Interviewer: The target is a bacterial 8-oxo-dGTP diphosphatase: MRRAEVYRFGLTNFRVVNAFLENAEGKLWIPRRTAEKKLIPLGLDTSMGGHVKSGETYEEAFARELQEELGLELMNVNWNEIGYLSPHMDGVTAFMKVYRIEMDSTPPYNRHDFIEAFWLTPKEIRKKLNEGDCGKDDLSRLLDRFYGD

The starting minibinder has 94 residues: SYFESPEQNEIFEALKQVVFDALLADPEFREKHEEEIEEGGEAAMIRILFGNAEYRERARRVLKDKLQEVDGGITAEEAEMMAVEIVAMMEELR

Where do they meet?

Designer: Every structure and binding outcome here is computed, not measured. Binder helix 1 lies against target Y7, G10 and F14. Helix 5 runs from target R15 and K97 across F95 to the loop containing S86, H88 and M89.

Interviewer: The first trial is V70Y/G73N/E92Q. V70 in helix 4 touches target Y7 and L11, loop residue G73 grazes the surface near target G55, and E92 hydrogen-bonds to target H88. Is the predicted effect on affinity positive, negative or null?

Designer: Negative, so the start remains the parent sequence. No reliable pose emerges. Tyrosine may crowd the target, or the loop may need glycine's flexibility, but no mutation can be singled out.

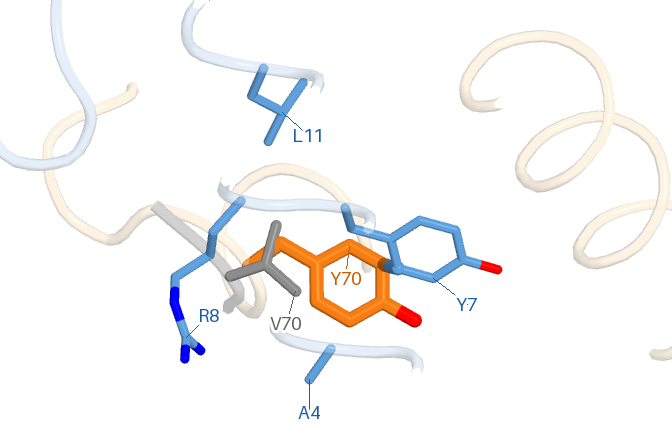
V70Y near target Y7 and L11, with the old side chain gray, the new one orange and target residues blue. Dashes in these pictures mark polar contacts in a single prediction; the discussion ignores those that don't recur across predictions.

Interviewer: I11 in helix 1 rests against target V6, Y7, G10 and F14. Is predicted binding lower or higher after I11L?

Designer: Higher, and the mutation is kept. Leucine trades target V6 for target L11 and retains the other contacts. Moving the side chain's branch away from the backbone may suit this closely packed helix.

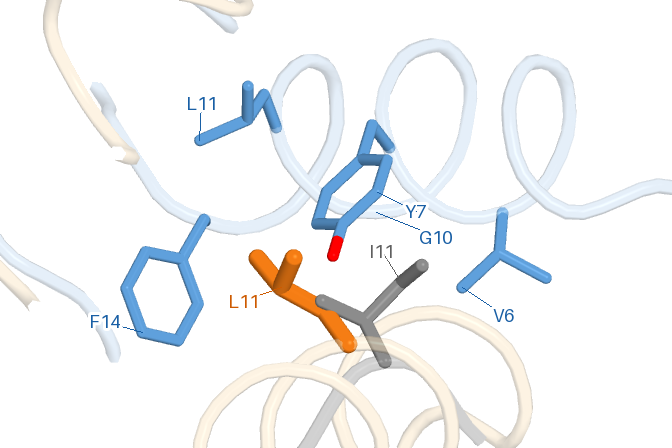
I11L among target V6, Y7, G10, L11 and F14.

Interviewer: Next is Y2F/M81F/E85D. Y2 touches target P87 and hydrogen-bonds to H88. In helix 5, M81 touches target Y84, while E85 hydrogen-bonds to target S86 and the backbone of H88 and M89. Should I worry about binding?

Designer: No, it is predicted to improve greatly, and all three carry forward. F2 has no stable contact, but F81 spreads across target Y84, L85, S86 and F95, and D85 keeps the hydrogen bonds. Broader aromatic packing and a shorter, less flexible acid could both help, though their contributions aren't separated.

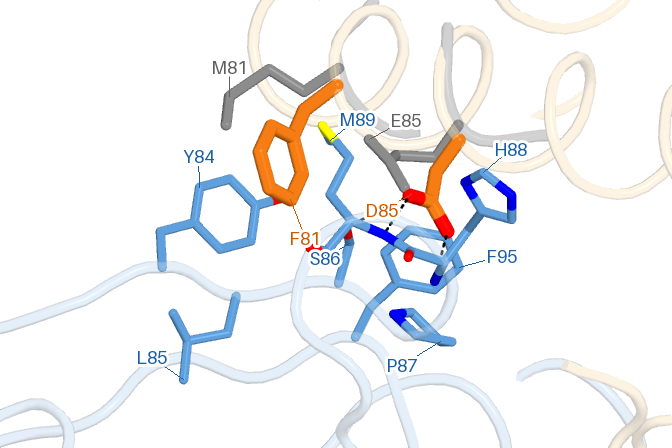
M81F and E85D beside target Y84 through M89 and F95.

Interviewer: D85L/I86V/E92Q changes that aspartate, plus I86, which touches target F14, and E92, the partner of target H88. Is the expected effect positive, negative or null?

Designer: Strongly negative, with no dependable pose. Leucine's side chain cannot accept the target loop's hydrogen bonds, a plausible cause, although the other mutations may contribute.

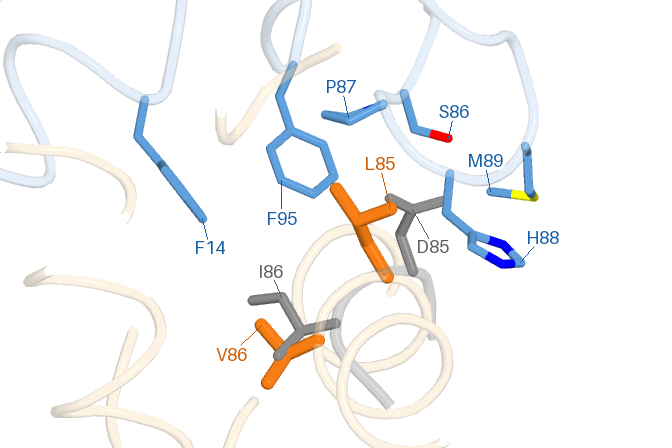
D85L and I86V overlaid on the parent pose near target F14, S86, H88 and F95.

Interviewer: D85Q alone puts an amide where the acid meets that loop. Is modelled binding lower or higher?

Designer: Much lower, and again the pose is uncertain. Glutamine can hydrogen-bond, but it is neutral and longer. Since glutamate also makes the bonds, I infer that the target's serine hydroxyl and backbone NH groups prefer a negative charge.

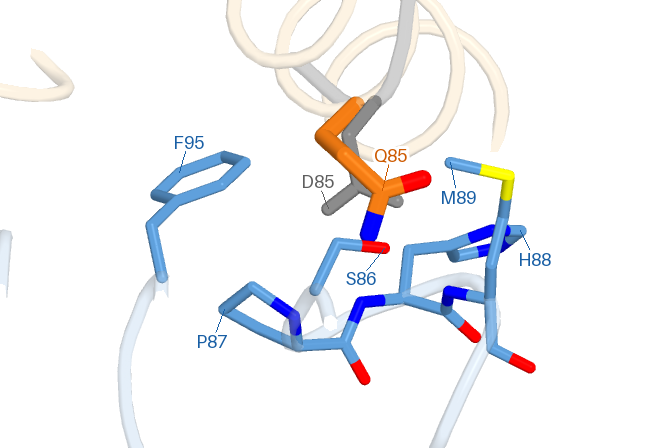
D85Q overlaid on the parent pose beside target S86, H88 and M89.

Interviewer: Now V70L/F81Y/E92L. V70 touches target Y7, F81 covers the patch around target Y84, and E92 bonds to target H88. Could this wreck binding?

Designer: It is predicted to worsen it, so the parent sequence stays. L70 adds target L11, and Y81 adds target M89 and a hydrogen bond to the Y84 backbone. L92 still touches target H88 but loses its hydrogen bond. That loss, or the cost of burying tyrosine's hydroxyl, might outweigh the gains.

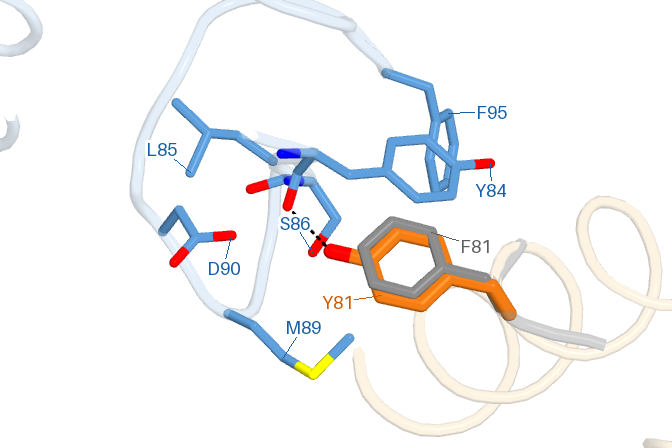
F81Y against target Y84, L85, S86, M89 and F95.

Interviewer: Binder L11 contacts target Y7, G10, L11 and F14. Is the computed effect of L11A positive, negative or null?

Designer: Essentially null, and leucine stays. Alanine reaches only target G10 and F14. Its compactness and strong helix preference may offset the lost packing.

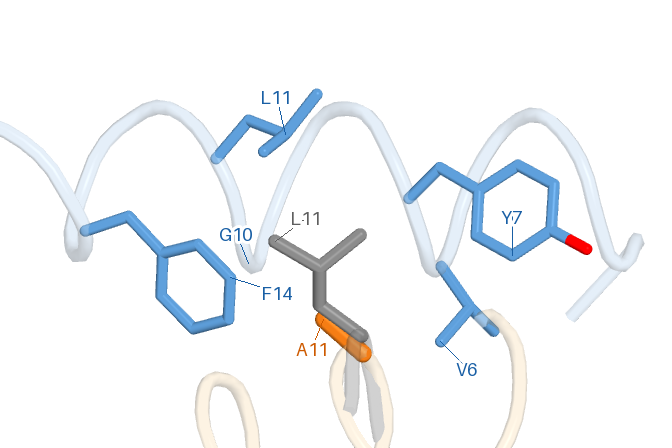
L11A facing target Y7, G10, L11 and F14.

Interviewer: E4, in the binder's opening loop, has no lasting target contact. Is binding expected to be lower or higher after E4L?

Designer: Much higher, and it joins the parent sequence. L4 settles against target F14, probably covering that ring better than a charged side chain can. Nearby, binder F2 gains target P87 and H88, and binder E7 gains target N13, while binder F3 and Q8 lose some packing. The benefit may involve this whole rearrangement.

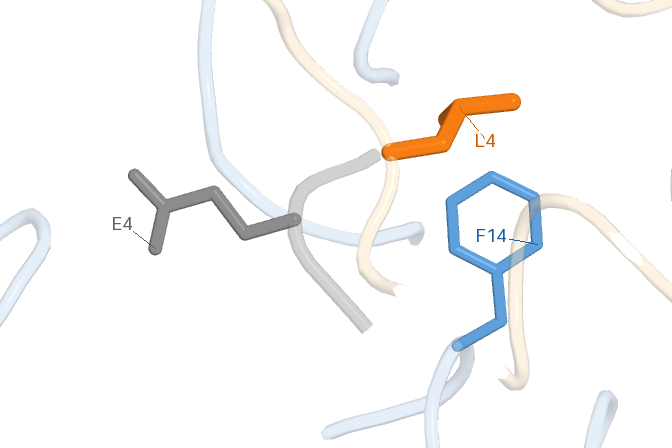
E4L beside target F14, with the earlier binder overlaid on the new pose.

Interviewer: D85P replaces the aspartate bonded to target S86, H88 and M89. Should that worry me?

Designer: Yes, predicted binding falls sharply. Proline touches target S86 and F95 but makes none of those hydrogen bonds, and it may also distort helix 5. This again points to a need for the carboxylate.

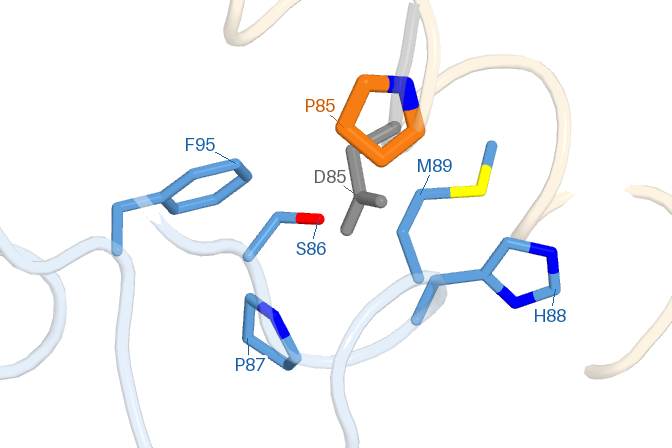
D85P near target S86, H88, M89 and F95.

Interviewer: Binder L11 now sits against target Y7, G10 and L11. Is the predicted effect of L11E positive, negative or null?

Designer: Negative. Glutamate hydrogen-bonds to target N13 and the backbone of T12 and N13, but leaves Y7 and G10. Binder L4 also loses target F14, and binder L15 loses target Y7. The polar bonds apparently don't repay the disrupted hydrophobic packing.

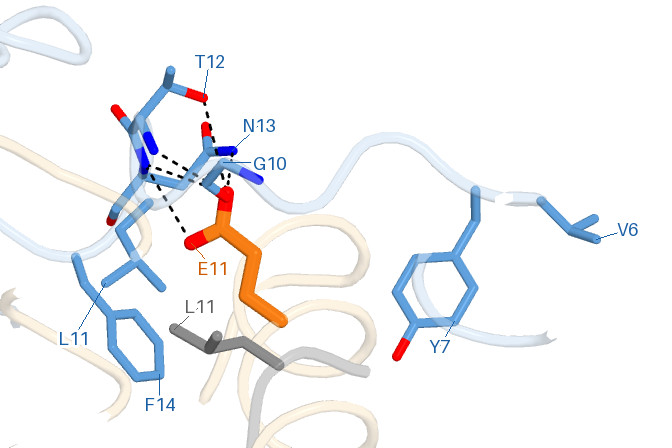
L11E among target Y7, G10, L11, T12 and N13.

Interviewer: T75, in the loop before helix 5, makes no consistent target contact. Is computed binding lower or higher with T75P?

Designer: Far lower, without a trustworthy pose. Contacts don't explain it. Proline might force the loop into a shape that misplaces helix 5.

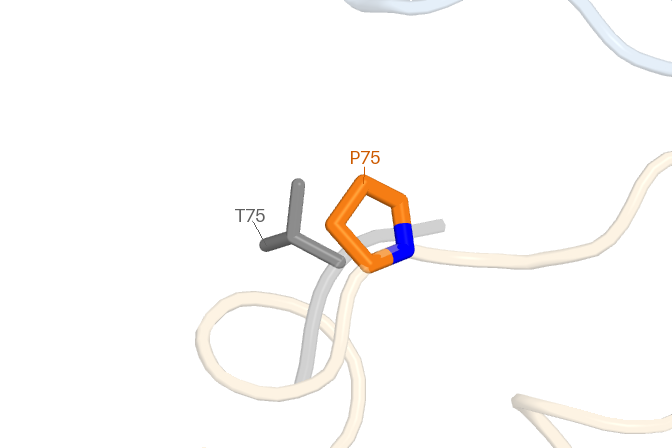
T75P overlaid on the parent pose, with no target residue close enough to draw.

Interviewer: L15 in helix 1 leans on target Y7. Is L15I cause for concern?

Designer: Yes, binding is predicted to weaken. Isoleucine only grazes Y7, and other losses include binder L4's contact with target F14 and binder E78's salt bridge to target R15. Branching next to the backbone may fit this helix poorly.

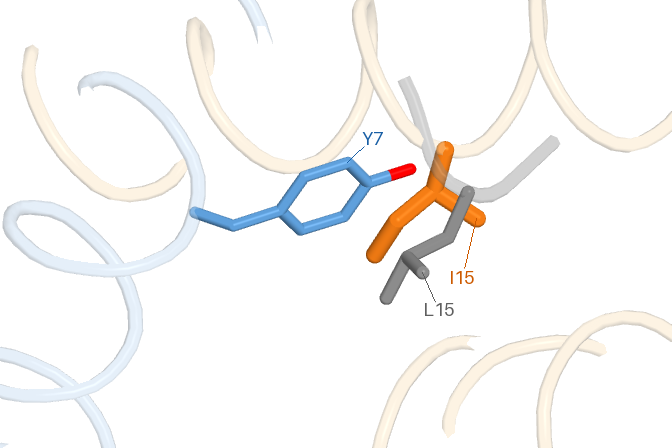
L15I beside target Y7.

Interviewer: M82 in helix 5 lies against target R15 and F95. Is the modelled effect of M82K positive, negative or null?

Designer: Strongly negative, and no convincing pose results. Lysine would put a positive charge beside the target's arginine and hydrophobic ring, where neutral methionine probably fits far more comfortably.

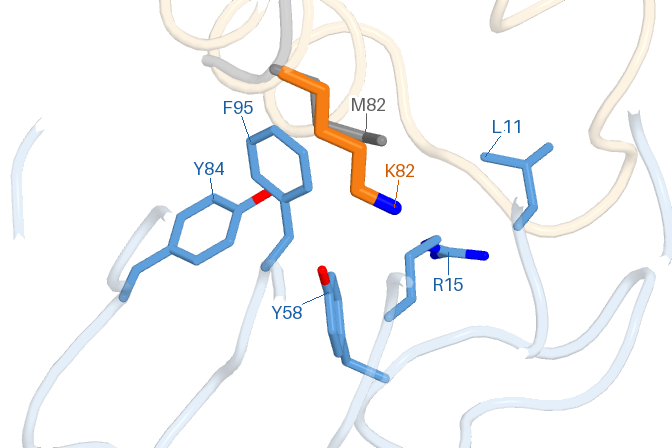
M82K overlaid on the parent pose near target L11, R15, Y58, Y84 and F95.

Interviewer: L11M replaces the leucine against target Y7, G10 and L11. Is predicted binding lower or higher?

Designer: Lower. Methionine keeps those contacts and adds target F14, but binder E78 loses its salt bridge to target R15. The longer, more flexible chain may shift how the binder sits.

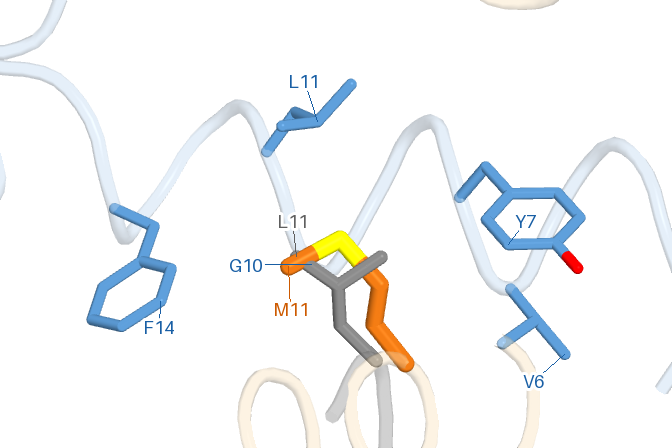
L11M among target V6, Y7, G10, L11 and F14.

Interviewer: E7 in helix 1 touches target N13. Should I worry about E7M?

Designer: No, predicted binding stays about the same, and glutamate is retained. Methionine also touches target N13, which suggests that this contact doesn't depend on charge.

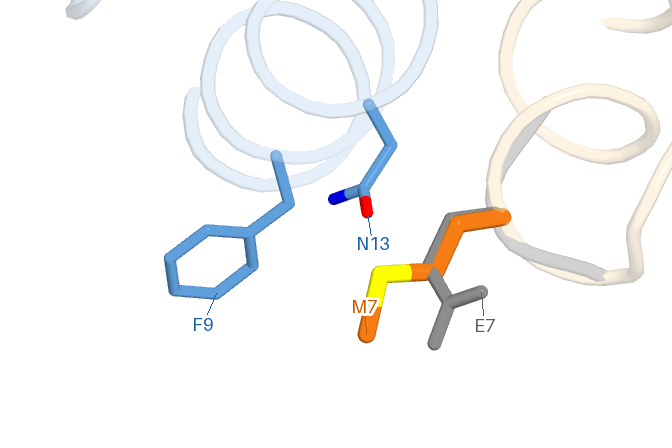
E7M near target F9 and N13.

Interviewer: Which design comes out best overall?

Designer: The one carrying Y2F/E4L/I11L/M81F/E85D. Its interface is modelled with confidence, and it is predicted to bind far better than the start.

Its sequence is: SFFLSPEQNELFEALKQVVFDALLADPEFREKHEEEIEEGGEAAMIRILFGNAEYRERARRVLKDKLQEVDGGITAEEAEFMAVDIVAMMEELR

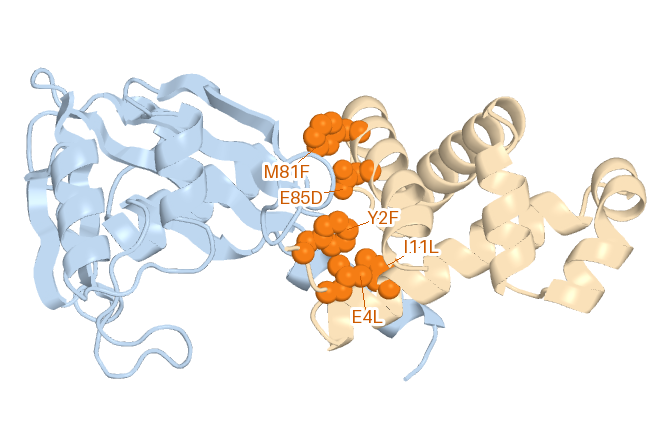
The whole final complex, with the target pale blue, the binder pale orange and the side chains that differ from the start as orange spheres.

Interviewer: So what does this target want from a binder?

Designer: The predictions favor an acid anchored amid hydrophobic packing. On helix 5, that means D85 bonded to target S86 and the H88 and M89 backbone, aromatic F81 over target Y84 and F95, and uncharged M82 beside target R15. Binder E78 pairs with target R15 and K97, and binder E92 with target H88, though neither is tested alone. Toward the binder's N terminus, they favor leucine at 4 against target F14, leucine or alanine at 11 over target G10, and leucine at 15 against target Y7.

They disfavor losing the carboxylate at 85, a positive charge at 82, proline at 75, isoleucine at 11 or 15, and the longer glutamate or methionine at 11.